# Design review: a minibinder against a Roseburia helicase-associated domain-containing protein

The target is a helicase-associated domain-containing protein from Roseburia, possibly just one domain of it: MYRNPVREGENKMRLRRIKFWLSVFEMKLINLPSICFRKKKWIHYVKKLKQLIEEQNARGEPENRTIKMLQEQMEEWIYSERHLPKKERFFLNKLFLLLE

The starting design was an 82-residue minibinder: MKSEIIKKAWKGIEEFKEDLSPEYKEVFRDLKSYILGLDGKKAPDINTKIKLMEALGEALDKDLSAEELREAVKKIIEEAKQ

Backbone model:
């Protein structure tokens, strides 16, 4: 697979910003008042995404198929979480928009 | 636990700090010192820390100037004192 040197530098910067935003979102998830609505699952998922981005960054890969698969899994969970308070659903939906 | 997440977030930003202007690096350093409670000053509460991290993320995403970031930080800190 051929790597574009200019795009490699830009992609590395993008991944670092995404990792920063995932840390912000992890802190927001930990501090959500709703403990019993799969909070642990979402925190674990954010941690897994941070790990995968770090591994992709270490390998110099521009795209990570596993990140996309985890985004799809996350979408399924948000859809199935109809009982979540509106604020928490809105927050998780914004997390999706950051990862697109 | 929470401080560990914040420390790792700052480490991630520091990995590309060579790409930041000197003015941005200065704001970044001041912000990090405040959030982590360095220099004998009391760190802000967790909600204020999150708002400050959000402001940094927004500034980087929208290519805001260092002065625009500093103004956003100033507003958040002033609101937290009230």
């Amino acid at each position: 697979m051929y790597r574009n040197p200019v795009r490699e530098g830009e992609n590395k910067m993008r991944l670092r910003r995404i990792k920063f935003w995932l840390s912000v979102f992890e802190m927001k998830l930990i501090n959500l008042p709703s403990i019993c609505f799969r909070k642990k699952k979402w925190i674990h998922y954010v941690k897994k995404l941070k790990q995968l981005i770090e591994e992709q960054n270490a390998r110099g890969e521009p795209e990570n198929r596993t990140i996309k698969m985890l985004q799809e899994q996350m979408e399924e969970w948000i859809y199935s979480e109809r009982h979540l308070p509106k604020k928490e659903r809105f927050f998780l939906n914004k997390l999706f928009l950051l990862l697109e | 636990m929470k401080s560990e997440i914040i420390k790792k977030a700052w480490k991630g930003i520091e990995e590309f700090k060579e790409d930041l202007s000197p003015e941005y690096k200065e704001v970044f350093r001041d912000l990090k010192s405040y959030i982590l409670g360095l220099d004998g000053k009391k760190a802000p509460d967790i909600n204020t820390k999150i708002k400050l991290m959000e402001a940094l993320g927004e500034a980087l995403d929208k290519d805001l100037s260092a002065e625009e970031l500093r103004e956003a930080v100033k507003k958040i800190i002033e609101e937290a004192k009230q």

The site was helical. On the target, Phe20, Trp21, Val24, Met27 and Ile30 offered nonpolar surface, bordered by Arg16, Arg17, Lys28 and Asn31. The binder met this face with its first and third helices. All structures and outcomes here come from computational prediction, not measurement, and real binding may differ.

## 1. Phe16Tyr and Ile46Phe

Binder Phe16 rested against target Arg16, and binder Ile46 against target Met27 and Asn31. Replacing both was predicted to boost binding, and the variant became the current lead.

Tyr16 shifted to target Met13, while Phe46 kept both partners. Binder Lys2 lost its hydrogen bond to target Asn31, and binder Glu54 left target Trp21. A ring at 46 may have covered Met27 more fully, but neither replacement was tested separately.

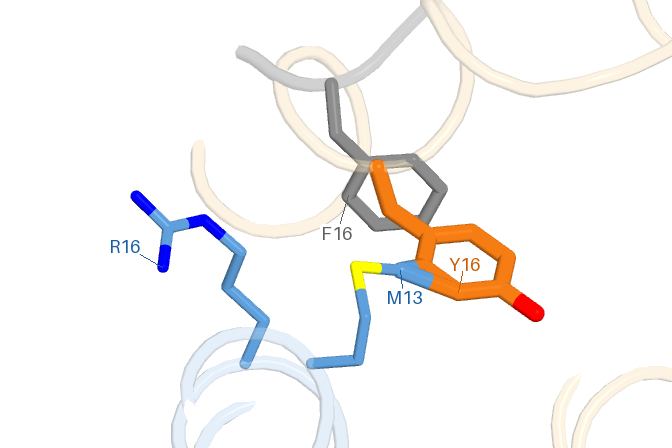
Phe16Tyr beside target Met13 and Arg16, with the old side chain gray, the new one orange and target residues blue. The close-ups each come from a single predicted structure, whose polar contacts are dashed; a bond that most other predictions lack is treated as absent in the text.

## 2. Ile6Val, Phe46Met and Ile50Leu

Binder Ile6, Phe46 and Ile50 all touched target Met27. Phe46 also reached Asn31, and Ile50 reached Lys28 and Asn31. Computed binding went down.

Leu50 kept its partners, but Val6 only grazed Met27 and Met46 retained just Asn31. Thinner packing around Met27 was a plausible cost, even though binder Ala9 gained contact with it and with target Ser23.

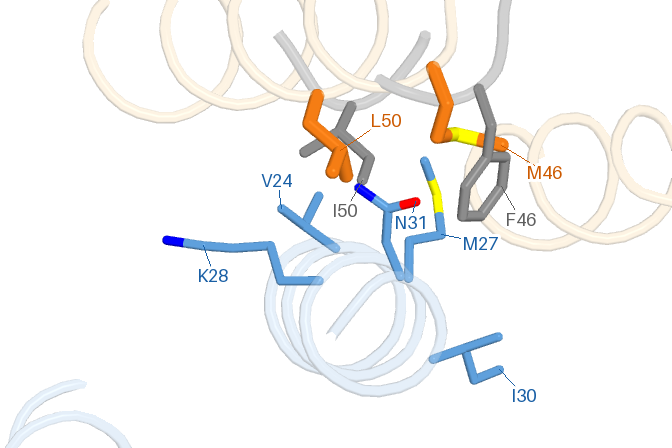
Ile50Leu and Phe46Met with target Val24, Met27, Lys28, Ile30 and Asn31.

## 3. Tyr16Lys and Ile50Leu

In the current lead, binder Tyr16 lay against target Met13, and binder Ile50 spanned target Met27, Lys28 and Asn31. By the model, this variant was far less likely to bind.

Lys16 touched Met13 and target Arg16, bringing two positive charges together, and Leu50 lost Asn31. Charge repulsion, poorer packing or both could have been responsible.

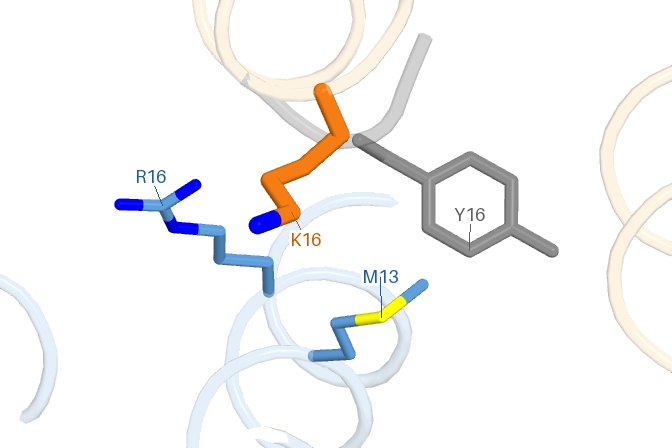
Tyr16Lys near target Met13 and Arg16.

## 4. Lys2Ile, Glu54Leu and Gly57Asp

Binder Glu54 packed against target Lys28 and formed a salt bridge with it. Binder Lys2 just brushed target Ile30, and binder Gly57 brushed target Phe20 and Trp21. Together, the replacements were predicted to be strongly deleterious.

No reliable pose emerged, so new contacts could not be read. Leucine could not have kept the salt bridge, and aspartate may have crowded the aromatic rings where glycine had left room.

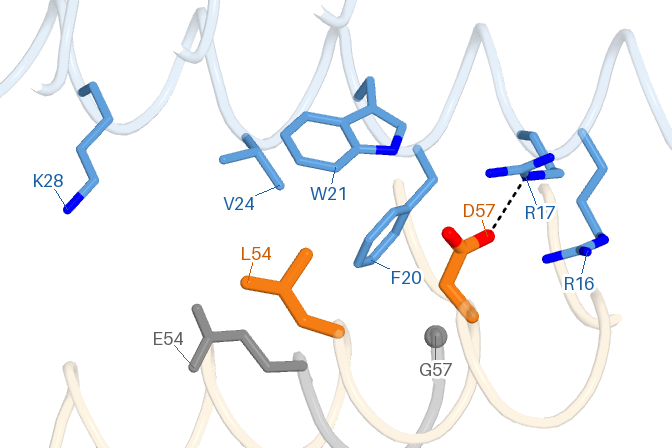
Glu54Leu and Gly57Asp with target Arg16, Arg17, Phe20, Trp21, Val24 and Lys28.

## 5. Tyr16Asp

This variant altered only binder Tyr16, which touched target Met13. The replacement was predicted to be neutral, and the current lead stayed.

Asp16 gave up Met13 for packing and a salt bridge with target Arg16. Binder Phe46 also gained target Ile30, and binder Glu54 regained Trp21. The charge pair may have offset the lost nonpolar contact, suggesting that position 16 could engage the target in more than one way.

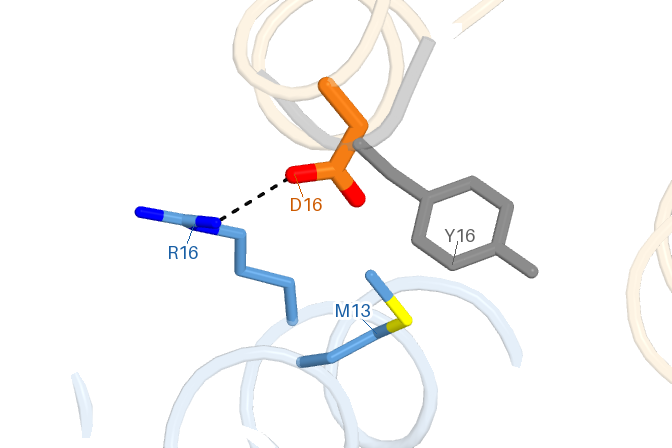
Tyr16Asp alongside target Met13 and Arg16.

## 6. Lys49Met and Glu54Tyr

Binder Lys49 made only glancing contact with target Met27, while binder Glu54 paired with target Lys28. Computed binding went down sharply.

The model could not place this variant with confidence. Losing the acid opposite Lys28 was one possible cause, but the tyrosine's bulk or the methionine at 49 could also have mattered.

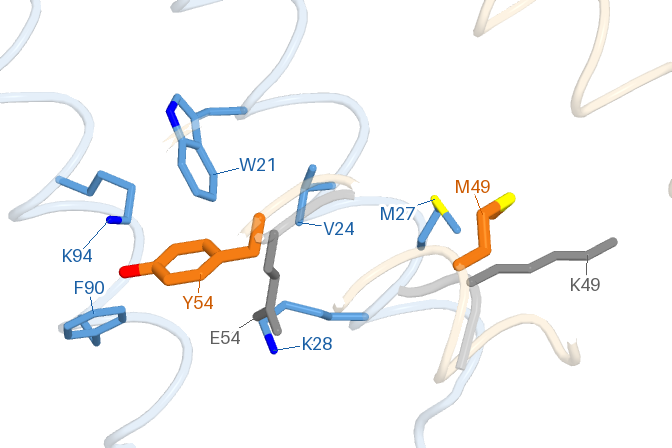
Glu54Tyr and Lys49Met, with the variant laid onto the earlier design's pose, near target Trp21, Val24, Met27, Lys28, Phe90 and Lys94.

## 7. Ile6Val, Ile13Leu and Tyr16Trp

Along the binder's first helix, Ile6 touched target Met27, Ile13 touched target Phe20, and Tyr16 touched target Met13. The combination was predicted to be beneficial, and all three replacements were carried forward.

Trp16 lay against target Arg16, Arg17 and Phe20. Leu13 held on to Phe20, while Val6 hardly reached Met27. Binder Glu18 gained a salt bridge with Arg16, and binder Phe46 added target Ile30. Tryptophan's broad ring suits both arginine and aromatic neighbours, making it a plausible contributor, though its effect was not isolated.

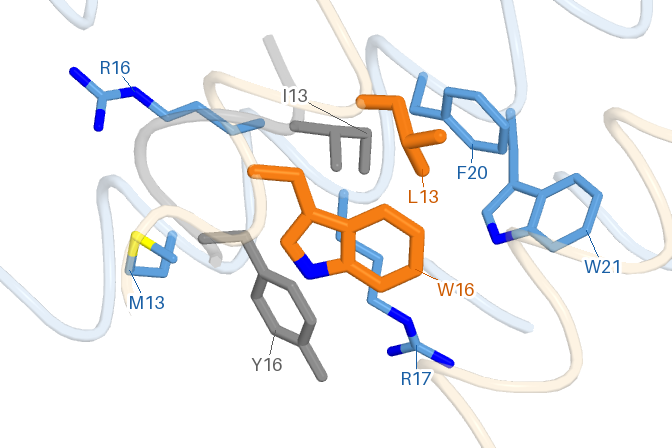
Tyr16Trp and Ile13Leu with target Met13, Arg16, Arg17, Phe20 and Trp21.

## 8. Ile50Leu

Binder Ile50, on the third helix, bridged target Met27, Lys28 and Asn31. On its own, the switch to leucine was predicted to diminish binding greatly.

Leu50 kept Met27 and Lys28 but lost Asn31, and a new salt bridge from binder Lys8 to target Glu26 did not compensate. Isoleucine branches closer to the backbone, and that shape probably fitted better. This replacement may also have contributed to the declines in variants 2 and 3, although Leu50 still reached Asn31 in variant 2.

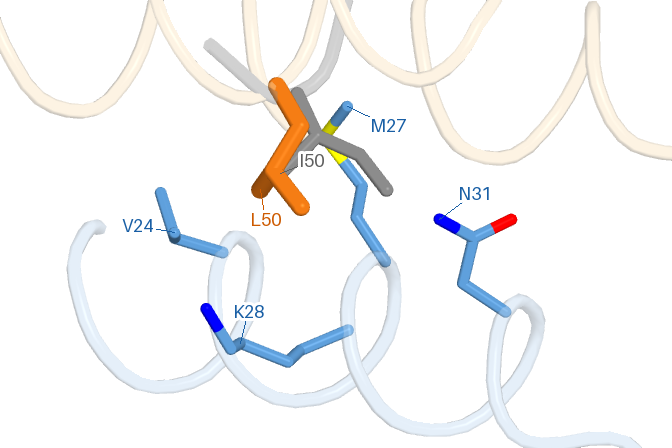
Ile50Leu opposite target Val24, Met27, Lys28 and Asn31.

## 9. Glu58Ile

Binder Glu58 leaned on target Trp21. With isoleucine in its place, computed binding was essentially unchanged, and the replacement was not kept.

Ile58 touched the same ring. The contact probably relied on side-chain carbons, which either residue could supply, more than on charge.

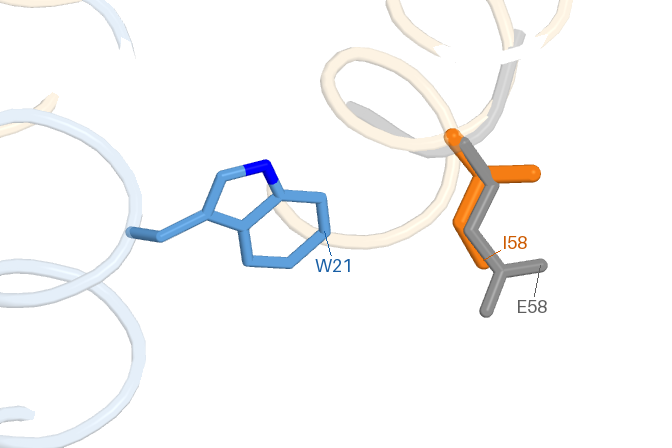
Glu58Ile next to target Trp21.

## 10. Leu13Gln and Glu54Ala

Binder Leu13 packed against target Phe20, and binder Glu54 was salt-bridged to target Lys28. The resulting variant was much less likely to bind, by the model.

Gln13 had no consistent contact, and Ala54 touched target Trp21 instead of Lys28. The binder's Glu18 bridge and its Phe46 contact with Ile30 disappeared too. New salt bridges, from binder Glu15 to target Arg16 and binder Glu58 to target Lys94, apparently could not make up for the losses. Either replacement might have dominated.

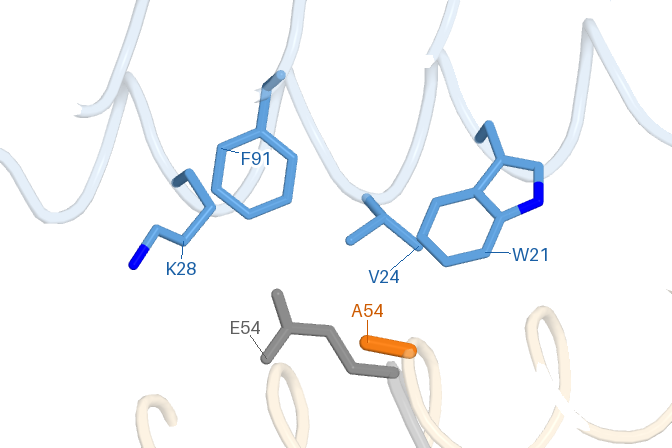
Glu54Ala with target Trp21, Val24, Lys28 and Phe91.

## 11. Lys49Gln

Binder Lys49 sat at the margin of the interface, skimming target Met27. With glutamine there, computed binding went up, and this variant became the current lead.

Gln49 touched Met27 just as lightly, so the contacts did not explain the gain. Removing a positive charge near a basic target face may have helped.

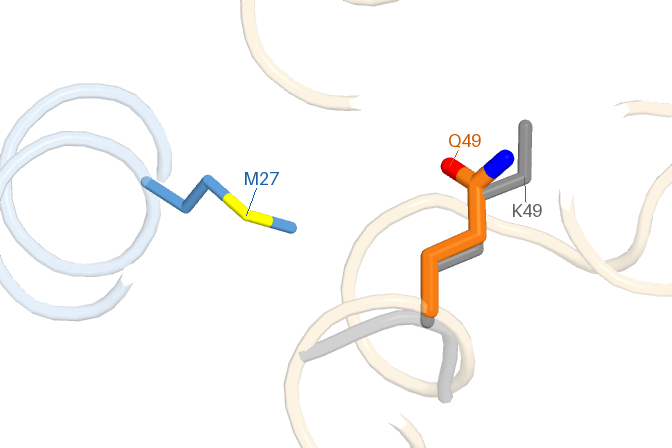
Lys49Gln near target Met27.

## 12. Gly12Tyr, Phe46Leu and Gln49Arg

Binder Gly12 and Gln49 made faint contact with target Phe20 and Met27, respectively, while binder Phe46 covered target Met27, Ile30 and Asn31. This set was predicted to diminish binding.

Tyr12 gained target Lys19, Phe20 and Ser23, but Leu46 kept only Asn31 and Arg49 found no steady partner. Binder Ile5 lost Ile30, and binder Asn47 lost its hydrogen bond to Asn31. Those losses, perhaps with the restored positive charge, seemed to outweigh any benefit from the tyrosine.

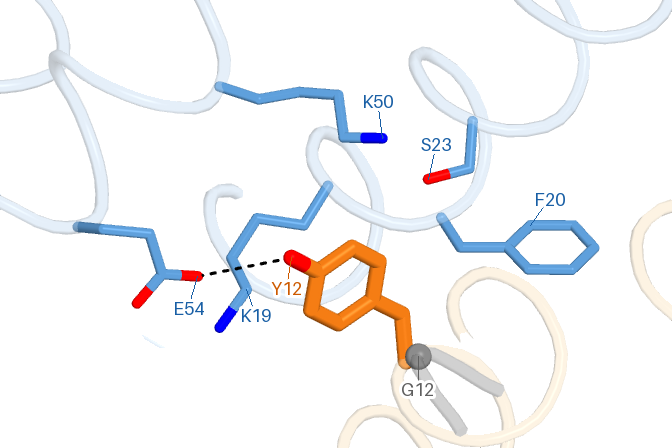
Gly12Tyr with the target's Lys19, Phe20, Ser23, Lys50 and Glu54.

## 13. Ala9Gly, Trp16His and Glu54Tyr

Binder Ala9 lightly touched target Phe20, Ser23 and Met27. Binder Trp16 covered target Arg16, Arg17 and Phe20, and binder Glu54 paired with target Lys28. Computed binding went down steeply.

The pose was too uncertain to interpret. Glycine could have loosened the first helix, histidine offered a smaller ring, and tyrosine removed the charge facing Lys28. Their effects could not be separated.

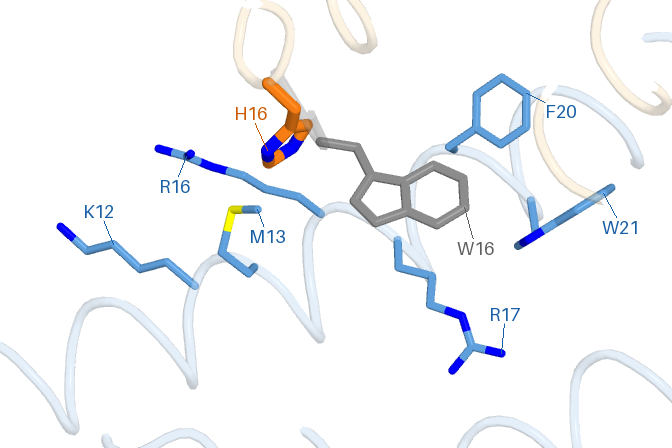
Trp16His, with the variant laid onto the earlier design's pose, near target Lys12, Met13, Arg16, Arg17, Phe20 and Trp21.

## 14. Gln49Met

Binder Gln49 had only a marginal contact with target Met27. Methionine at this position was predicted to be highly deleterious.

Met49 grazed Met27 in the same way, leaving the drop unexplained by contacts. Since glutamine outperformed both lysine and methionine, the position may have preferred a polar but uncharged side chain. Met49 could therefore have contributed to the decline in variant 6.

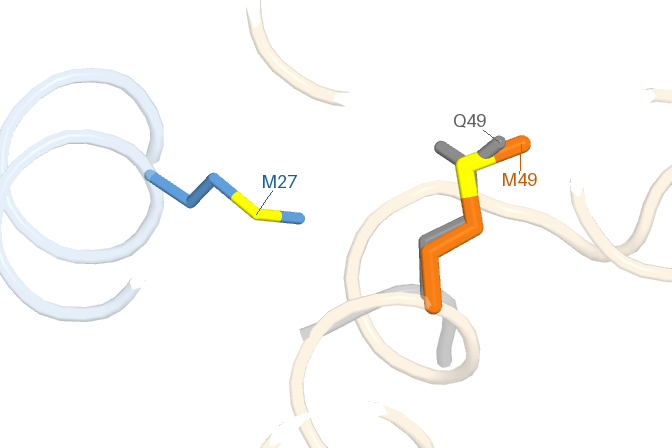
Gln49Met beside target Met27.

## 15. Glu15Tyr and Asp61Tyr

Binder Glu15 formed a backbone hydrogen bond with target Arg16 and a salt bridge with target Lys19. Binder Asp61 formed a salt bridge with target Arg17 and a hydrogen bond with Trp21. With two tyrosines, the variant was less likely to bind, by the model.

Tyr15 packed against Arg16 and Tyr61 against target Leu98, but all four polar interactions were gone. Binder Trp16 and Glu18 also lost Arg16. Ring packing was probably a poor substitute for acids along this basic edge.

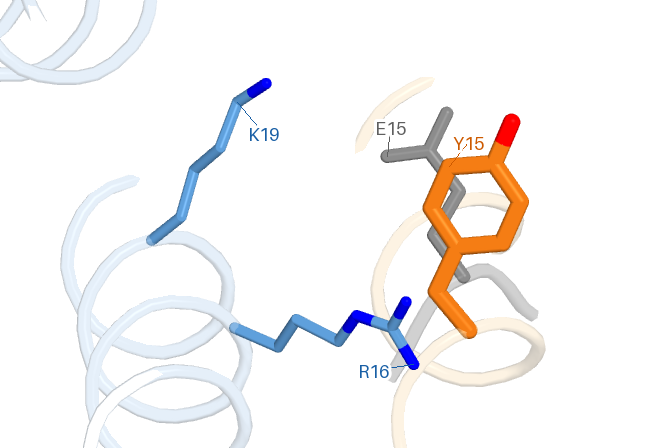
Glu15Tyr with target Arg16 and Lys19.

## 16. Phe46Ile and Asn47Asp

Binder Phe46 rested on target Met27, Ile30 and Asn31, and binder Asn47 hydrogen-bonded to Asn31. The pair was predicted to diminish binding substantially.

Ile46 kept only Asn31, and Asp47 lost the hydrogen bond, merely brushing target Ile35. Binder Lys2 lost Ile30, and binder Ile50 lost Asn31. This end of the interface appeared to loosen, through the smaller side chain, the new charge or both.

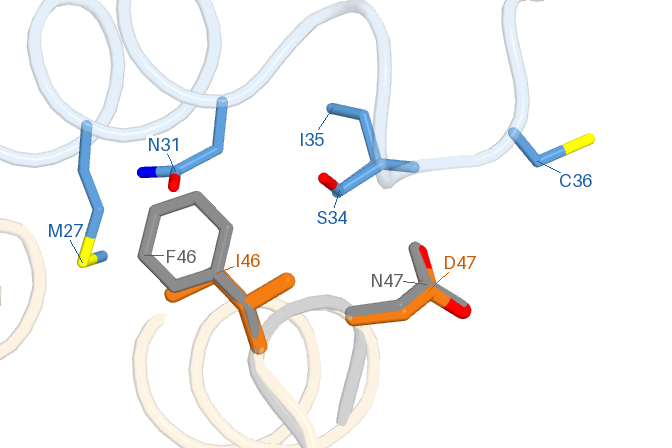
Phe46Ile and Asn47Asp, with the old binder laid onto the new pose, near target Met27, Asn31, Ser34, Ile35 and Cys36.

## What the predictions favor for this target

The best design overall was variant 11: MKSEIVKKAWKGLEEWKEDLSPEYKEVFRDLKSYILGLDGKKAPDFNTQIKLMEALGEALDKDLSAEELREAVKKIIEEAKQ

It carried Ile6Val, Ile13Leu, Phe16Trp, Ile46Phe and Lys49Gln. Its modelled interface was confident, and its computed binding was far above that of the starting design.

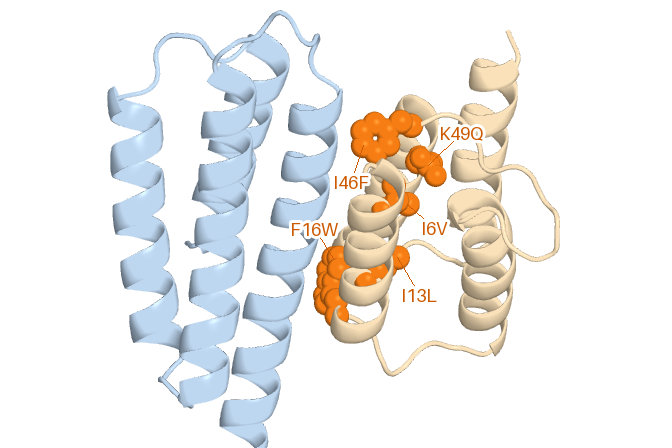
The final complex, with the target pale blue, the binder pale orange and side chains that differ from the start shown as orange spheres.

The predictions favored nonpolar cover over target Phe20 and Met27. Binder Leu13, Trp16 and Met53 surrounded Phe20, with Trp16 also reaching both nearby arginines. Binder Ile5, Phe46, Ile50 and Met53 covered Met27. The best-supported choices were isoleucine at 50 and neutral, polar glutamine at 49, each backed by single replacements. An aromatic ring at 46 also looked preferable, though it was only ever changed in combination.

Around that core, the predictions favored acids facing the target's basic residues: binder Glu15 with Lys19, Glu18 with Arg16, Glu54 with Lys28 and Asp61 with Arg17. Binder Asn47 supplied a hydrogen bond to target Asn31, while position 58 accepted either glutamate or isoleucine against target Trp21.

The clearest things to avoid were leucine at 50 and methionine at 49. Every variant that removed Glu54 also fared far worse in the model, although each carried other replacements. Evidence from combinations likewise argued against a positive charge at 16, a polar residue at 13, and tyrosines in place of the acids at 15 and 61.